Side-chain requirements of a minibinder for a heavy-metal-associated domain

A surface that mixes clustered carboxylates with cysteines, a histidine and exposed loop backbone asks a binder to accommodate charge, satisfy polar groups and find nonpolar packing within a small area. The target here, a heavy-metal-associated domain-containing protein from a Chloroflexota bacterium, presents such a site to a helical minibinder of 83 residues. All structures and outcomes below are a computational model's predictions, and none comes from an experiment.

Target sequence: MAATSTLTRTAPDISCEHCANAITGALTAIDGVAAVSVDVDEKRVDVEYDAAATTDEQIDAVLEEEGYPPLR

Starting binder sequence: SEEEERRLMREALADITVQINFSERLLAEIDEERLRRQLRSLIERLEELREAEIETYAELERRFEAIKKDARKAWREVRLLLQ

A model of the two together, with the target as the first chain:
């Protein structure tokens, strides 16, 4: 069983499925990210990732650079 | 389908508005004139795309992605400046 970490973030600017698709594409491209789920209504992003390969800081940075800065 | 195409177009236009708003917020936070000019230019390009009569989702997405490539770079520079 592979060890994975999870991250939950609220990104208030999420407003549409295009937003969700962009976030999913950007986060999935990060080495070590296993799964991404975006809830448009709740403006929530859930990420499963390998902490040996990436960090919550890198995931947050990608969200910011994609235009959906998370609440910290 | 034609209905699906319209839905995808509507969703993309909503996201363009999100990106305009984000760029405007960053513009309000910085004094660095080069980055301010880049952000203004990006906002203008996004506004023009939103108003354009683009016929297909594929073309809208292509133009939006081209702007987003420039936007990501500028937004990253602002984030680093504000750290």
């Amino acid at each position: 069983m592979a060890a994975t970490s999870t991250l939950t973030r609220t990104a208030p600017d999420i407003s549409c499925e295009h937003c969700a698709n962009a976030i999913t594409g950007a986060l999935t491209a990060i080495d070590g990210v296993a799964a991404v789920s975006v809830d448009v209504d709740e403006k929530r992003v859930d990420v499963e990732y390998d902490a040996a390969a990436t960090t919550d800081e890198q995931i947050d940075a990608v969200l910011e650079e994609e235009g959906y800065p998370p609440l910290r | 389908s034609e209905e699906e195409e319209r839905r995808l177009m509507r969703e993309a236009l909503a996201d363009i508005t999100v990106q305009i708003n984000f760029s405007e917020r960053l513009l309000a936070e910085i004094d660095e004139e080069r980055l301010r000019r880049q952000l203004r230019s990006l906002i203008e390009r996004l506004e023009e795309l939103r108003e354009a009569e683009i016929e297909t989702y594929a073309e809208l997405e292509r133009r939006f992605e081209a702007i987003k490539k420039d936007a990501r770079k500028a937004w990253r520079e602002v984030r680093l400046l504000l750290q």

At the start, binder helix 1 runs across target Asp13, Cys16, His18 and Cys19 and the stretch from Glu66 to Pro69. Helix 3 also meets target His18 and lays basic side chains along target Glu64, Glu65 and Glu66. Each candidate is made from, and compared with, the parent sequence, meaning the best design up to that point.

The first candidate carries A12H in helix 1 and F64Q in helix 3, and the modelled interface deteriorates sharply. Binder Ala12 and Phe64 both rest against target His18 in the parent sequence, whereas the candidate has no reliable predicted placement. Enlarging the alanine may crowd the imidazole, and glutamine removes an aromatic surface beside it, but these effects cannot be separated.

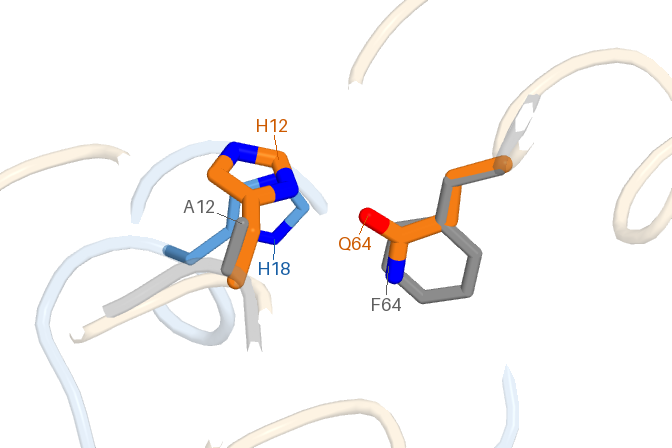
A12H and F64Q are overlaid on the parent pose at target His18, with old side chains gray, new ones orange and target residues blue. Each close-up shows one of several predicted models, with close polar atoms joined by dashes; only those that persist from model to model count as bonds in the text.

With E61T and K68M, both in helix 3, predicted affinity is much lower. In the parent sequence, binder Glu61 hydrogen-bonds to target His18 and binder Lys68 forms a salt bridge with target Glu66. The model cannot dock the candidate with confidence. Threonine has less reach than glutamate and methionine lacks lysine's charge, so either substitution could be responsible.

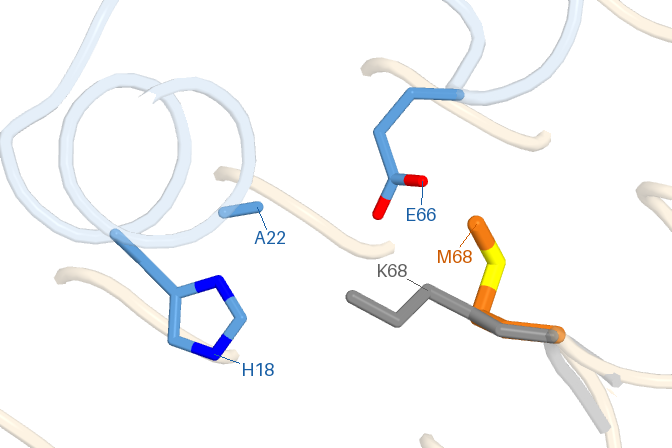
K68M is overlaid on the parent pose near target His18, Ala22 and Glu66.

A14L alone makes the design far less likely to bind, by the model. The methyl group of binder Ala14, in helix 1, touches target Cys16, and with leucine no dependable complex emerges. A branched hydrocarbon may fit poorly against this part of the target loop.

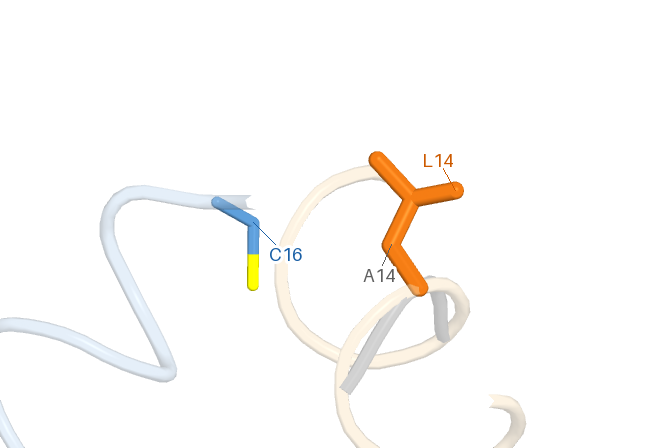
A14L is shown on the parent pose beside target Cys16.

The substitution E61D gives a much lower predicted affinity. Binder Glu61 both packs against and hydrogen-bonds to target His18, while the aspartate candidate cannot be placed with any certainty. Because the charge is retained and only a methylene is removed, the reach and orientation of the carboxylate probably matter.

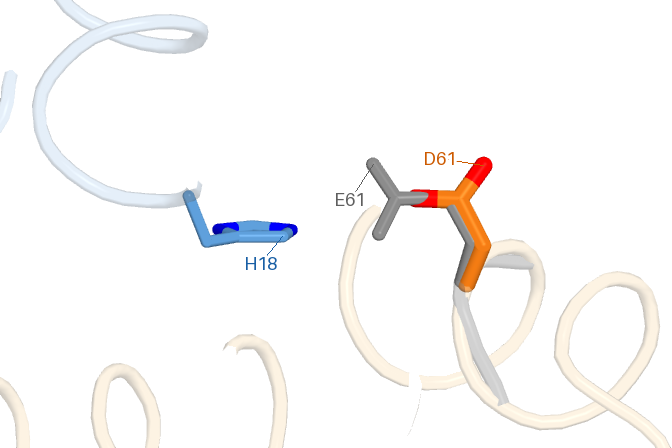
E61D is superimposed on the parent pose at target His18.

When A12D and V18F are combined in helix 1, the modelled interface deteriorates severely. Binder Ala12 originally lies against target His18, and binder Val18 against target Asp13 and Tyr68; the new arrangement is too uncertain to describe. A carboxylate in the alanine's place or a ring in the valine's could each disrupt close packing.

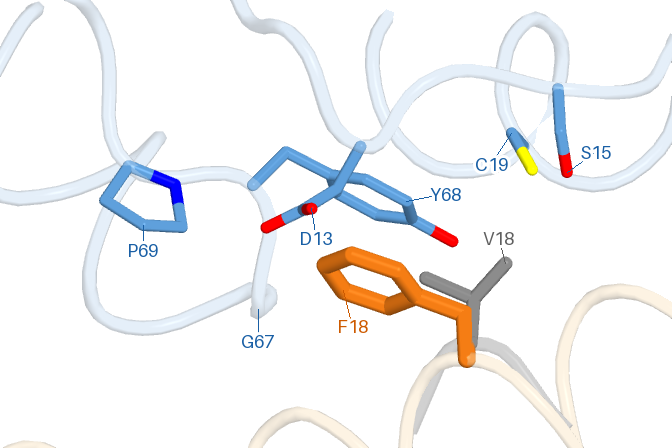
V18F is overlaid on the parent pose among target Asp13, Cys19, Tyr68 and Pro69.

A candidate bearing A12F and D15G is much less likely to bind, by the model. In the parent sequence, binder Asp15 in helix 1 hydrogen-bonds to target His18 and Tyr68 and touches target Cys16 and Cys19. Glycine offers no side chain for these contacts and tends to loosen a helix, while phenylalanine at position 12 may overfill the space beside target His18. Without a credible complex, both explanations remain open.

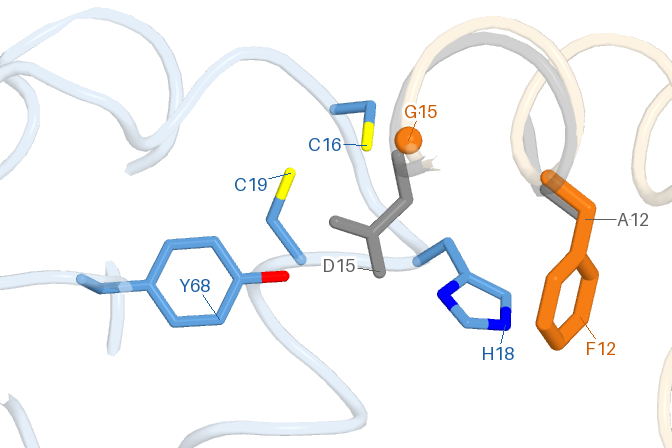
D15G and A12F appear on the parent pose with target Cys16, His18, Cys19 and Tyr68.

With K68R in helix 3, the modelled interface improves, and this candidate becomes the parent sequence. Lysine and arginine both form a salt bridge with target Glu66, so the contacts alone do not explain the gain. The broad, planar guanidinium group may meet the carboxylate with better geometry.

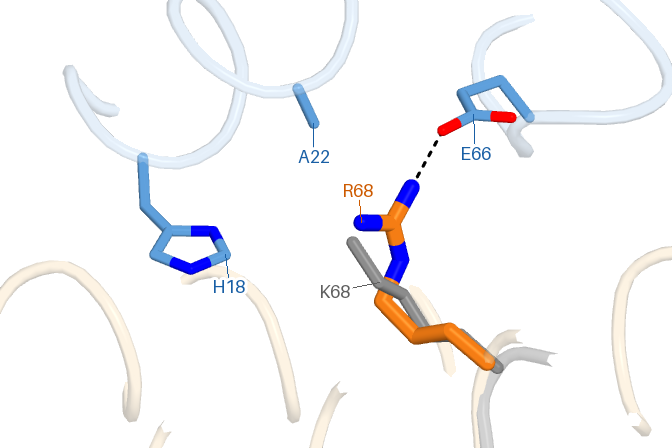
K68R is shown with target His18, Ala22 and Glu66.

R7H in helix 1, together with E51G in helix 2, gives a higher predicted affinity, and both are carried forward. Binder Arg7 only grazes target Glu17, whereas His7 hydrogen-bonds to it. Position 51 makes no persistent target contact before or after. The new bond may help, although neither substitution is tested alone, and the gain comes despite binder Glu11 now lying close to the like charge of target Glu17.

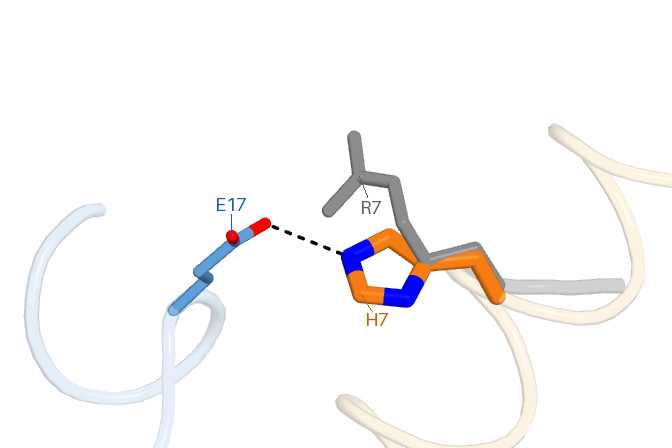
R7H is shown beside target Glu17.

Introducing E11D and F22Y into helix 1 makes the modelled interface deteriorate greatly. Binder Glu11 packs against target Glu17 and bonds to its backbone, while Asp11 rests on target Cys16 instead. Binder Tyr22 keeps the phenylalanine's packing on target Gly67 and Pro69 and adds a hydrogen bond to the backbone of target Glu64. Elsewhere, binder His7 loses its bond to target Glu17, and binder Asp15 leaves target Cys16. An added hydrogen bond evidently does not ensure a gain.

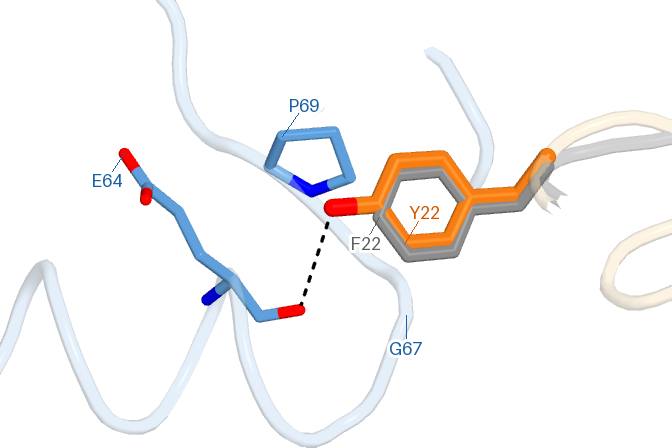
F22Y is shown with target Glu64, Gly67 and Pro69.

Predicted affinity is far lower for the pair E11P and V18A. The parent sequence has binder Glu11 against target Glu17 and binder Val18 against target Tyr68, but the candidate finds no trustworthy orientation. Proline may distort helix 1, and alanine may leave a gap next to the target's aromatic ring.

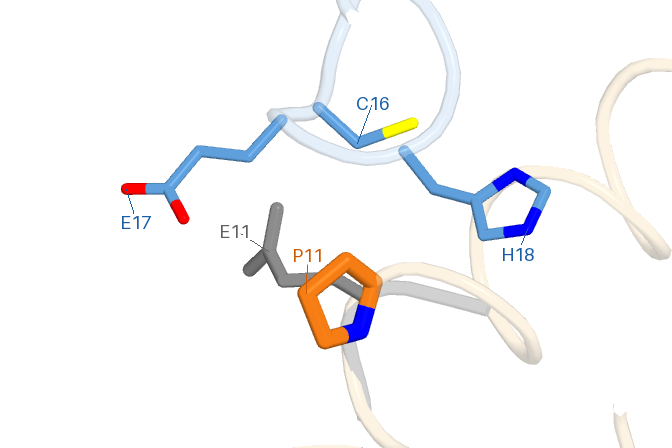
E11P is overlaid on the parent pose near target Cys16, Glu17 and His18.

A12N with W75S leaves the design far less likely to bind, by the model. Binder Trp75, in helix 3, covers target Glu65, Glu66 and Gly67, a surface that serine is too small to span. Asparagine also brings a larger, polar group to the spot where binder Ala12 meets target His18. The resulting complex is poorly defined, and either change could contribute.

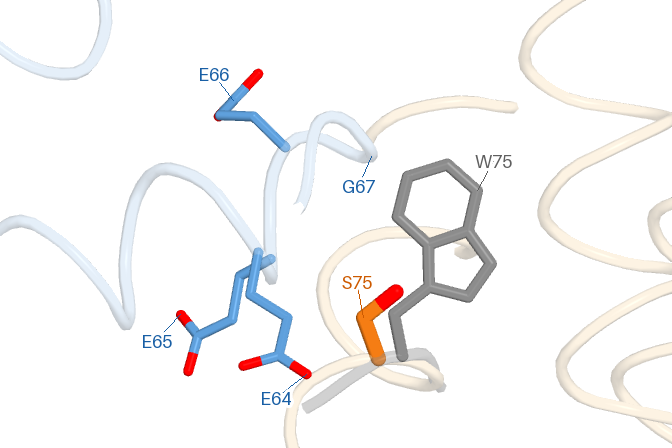
W75S is shown on the parent pose along target Glu64 to Gly67.

The modelled interface deteriorates markedly with E61S. No reliable binding geometry remains, and serine is probably too short to reproduce the hydrogen bond and packing of binder Glu61 on target His18. This agrees with the aspartate result: neither a shorter acid nor a small hydroxyl stands in for glutamate.

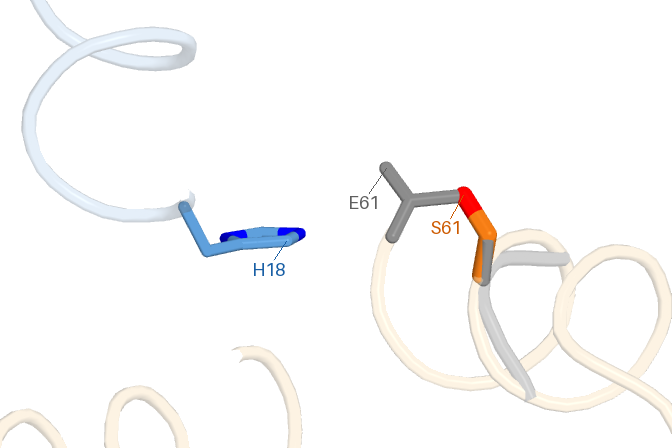
E61S is superimposed on the parent pose beside target His18.

For E11K and Q19Y, both in helix 1, predicted affinity is much lower. Lysine might be expected to relieve the repulsion between binder Glu11 and target Glu17, and binder Gln19 only brushes target Glu66 and Tyr68 in this parent sequence. Yet the model cannot settle on a placement. The old contacts offer no clear explanation, though the tyrosine may be too bulky.

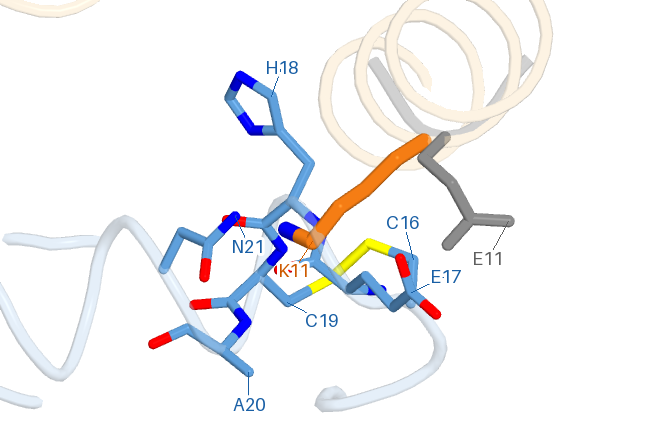
E11K is overlaid on the parent pose along target Cys16 to Asn21.

Combining E11D with W75F makes the design more likely to bind, by the model, and both substitutions enter the parent sequence. Binder Asp11 keeps the bond to the backbone of target Glu17, avoids the close approach of like charges and touches target Cys16. Binder Phe75 still covers target Glu65 and Gly67, though no longer Glu66. Binder Gln19 and Arg68 gain hydrogen bonds to the backbone of target Glu66, and binder Arg79 reaches target Ala61, suggesting that the helices seat somewhat differently.

The bond from binder His7 to target Glu17 and the packing of binder Asp15 on target Cys16 disappear, as they do when E11D accompanies F22Y. Since those losses are tolerated here, F22Y is the likelier cause of that earlier deterioration.

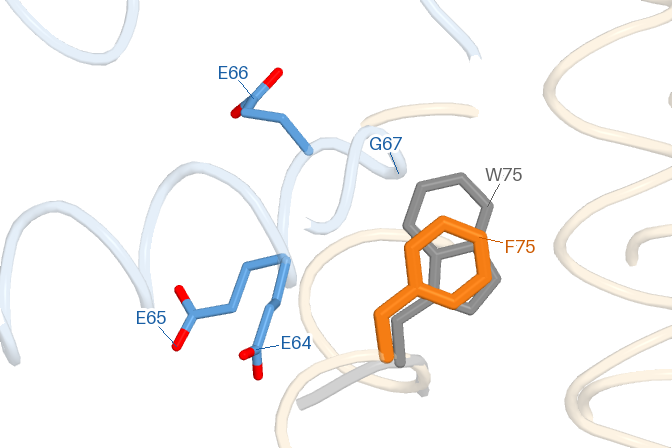
W75F is shown against target Glu64, Glu65, Glu66 and Gly67.

Q19V and F75T together lower the predicted affinity. Binder Val19 cannot make the glutamine's hydrogen bond to the backbone of target Glu66 and scarcely reaches that residue. Binder Thr75 touches target Glu64 and Glu65 but gives up Gly67. Binder Phe22 and Arg72 gain packing on target Glu64 and Glu65, respectively, while binder Arg79 loses its packing on target Ala61 and Glu64. The rearrangement apparently fails to compensate for the missing amide and ring.

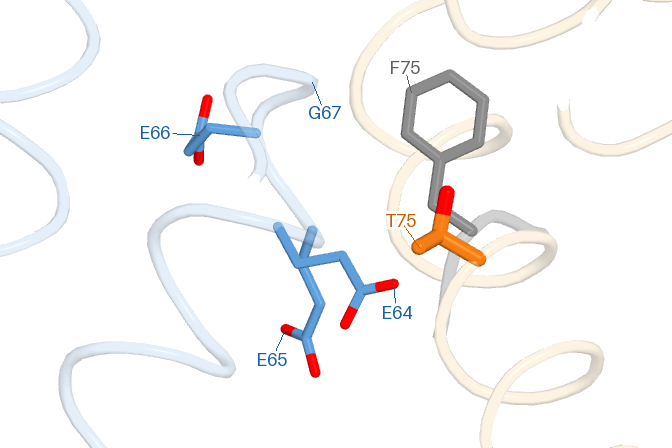
F75T is shown along target Glu64 to Gly67.

The modelled interface improves with A14E, which is retained in the parent sequence. Binder Ala14 by now makes only glancing contact with target Ser15 and Cys16, whereas Glu14 packs against both and hydrogen-bonds to the serine. Given the result with leucine, the benefit probably comes from a flexible chain with a polar tip rather than from size alone.

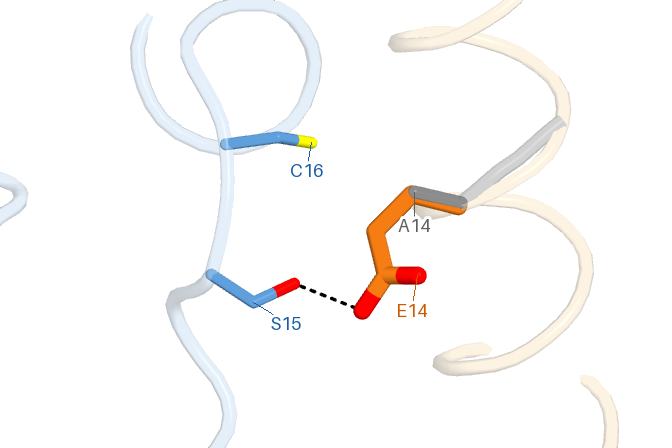
A14E is shown beside target Ser15 and Cys16.

The candidate with D15Q is far less likely to bind, by the model. Binder Gln15 preserves the hydrogen bonds to target His18 and Tyr68 but no longer touches target Cys19. Binder Ala12 also loses its packing on target His18, binder Glu14 its packing on target Cys16, and binder Arg68 its bond to the backbone of target Glu66. The longer, neutral side chain may keep its partners only by displacing its neighbours.

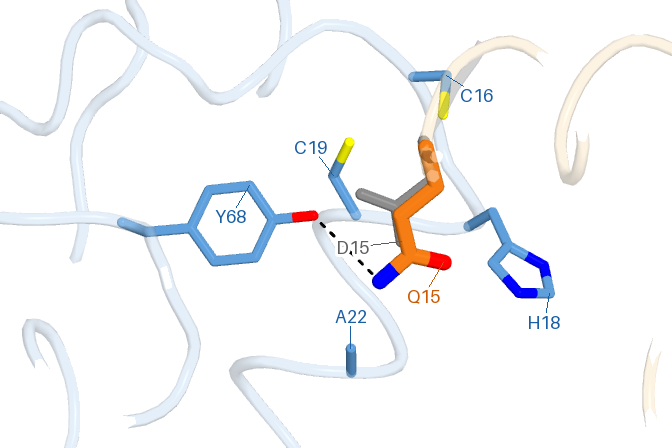
D15Q is shown among target Cys16, His18, Cys19 and Tyr68.

After the reversion D11E, predicted affinity is essentially unchanged, and the parent sequence keeps aspartate. Binder Asp11 at this stage simply rests on target Cys16. Glu11 instead packs against target Glu17 and bonds to its backbone, at the price of bringing like charges together, and binder Asp15 gains packing on target Tyr68. These effects may cancel, which hints that W75F matters more in the earlier pairing with E11D.

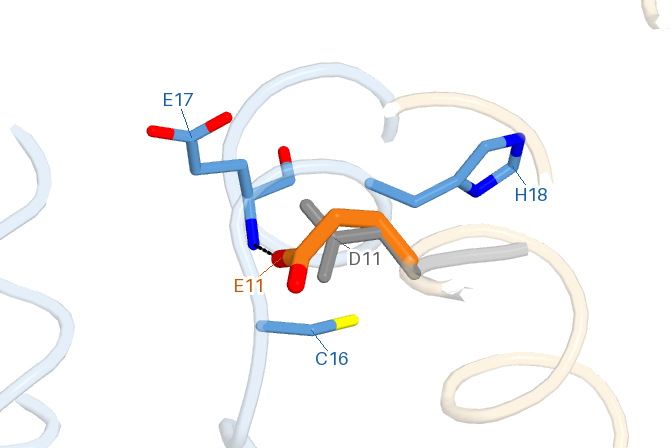
D11E is shown with target Cys16, Glu17 and His18.

With D15Y, the modelled interface deteriorates steeply. Binder Tyr15 packs broadly over target Cys16, His18, Cys19, Ala22 and Tyr68, but lacks the aspartate's hydrogen bonds to His18 and Tyr68. Binder Phe64 parts from target His18, and binder Arg68 loses its hydrogen bonds to target Tyr68 and the Glu66 backbone. Although binder Asp11 gains bonds to the backbone of target Glu17 and His18, wider contact seems a poor exchange for the compact polar network.

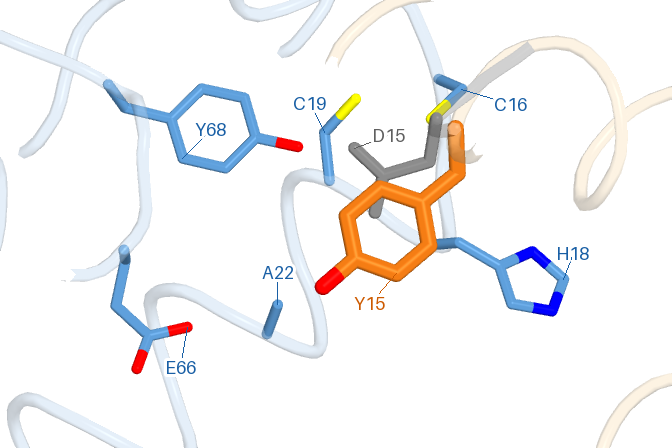
D15Y is shown among target Cys16, His18, Cys19, Ala22, Glu66 and Tyr68.

The best design overall carries R7H, E11D, A14E, E51G, K68R and W75F. Its predicted affinity is far higher than that of the starting binder, and its interface is modelled with confidence.

Final binder sequence: SEEEERHLMRDALEDITVQINFSERLLAEIDEERLRRQLRSLIERLEELRGAEIETYAELERRFEAIRKDARKAFREVRLLLQ

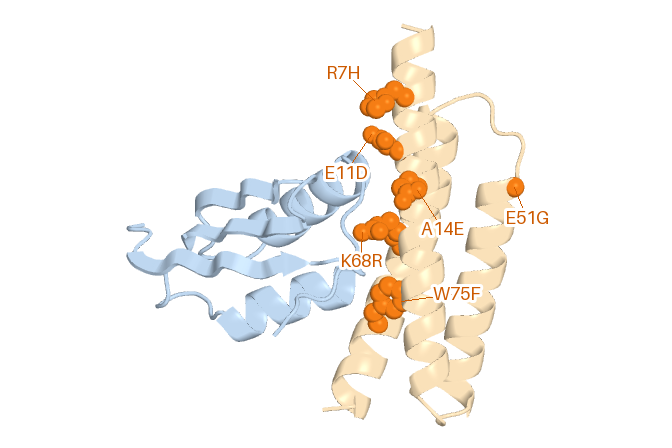
The whole final complex shows the target in pale blue and the binder in pale orange, with side chains that differ from the start as orange spheres.

For this target, the predictions favor a binder that surrounds target His18 with precisely sized side chains. The clearest requirements are a short acid at binder position 15, bridging target His18 and Tyr68, and a longer acid at position 61; even conservative substitutions at either are costly in the model. Binder Ala12, Tyr57 and Phe64 complete the enclosure, although Ala12 and Phe64 are altered only in pairs and Tyr57 is untested.

Along the target's acidic stretch, the favored design presents arginines at binder positions 68, 72, 76 and 79, with arginine preferred to lysine at 68, and an amide at 19 for the backbone of target Glu66. Phenylalanines at binder positions 22 and 75 cover the region around target Gly67, binder Val18 meets target Tyr68, and binder Arg25 pairs with target Asp13. Glutamate at binder position 14 suits target Ser15, while position 11 accepts either acid. The predictions argue against leucine at 14, larger neutral residues at 15 and shorter ones at 61. Less directly, paired substitutions caution against enlarging position 12, adding a hydroxyl at 22 or giving up the aromatic ring at 75.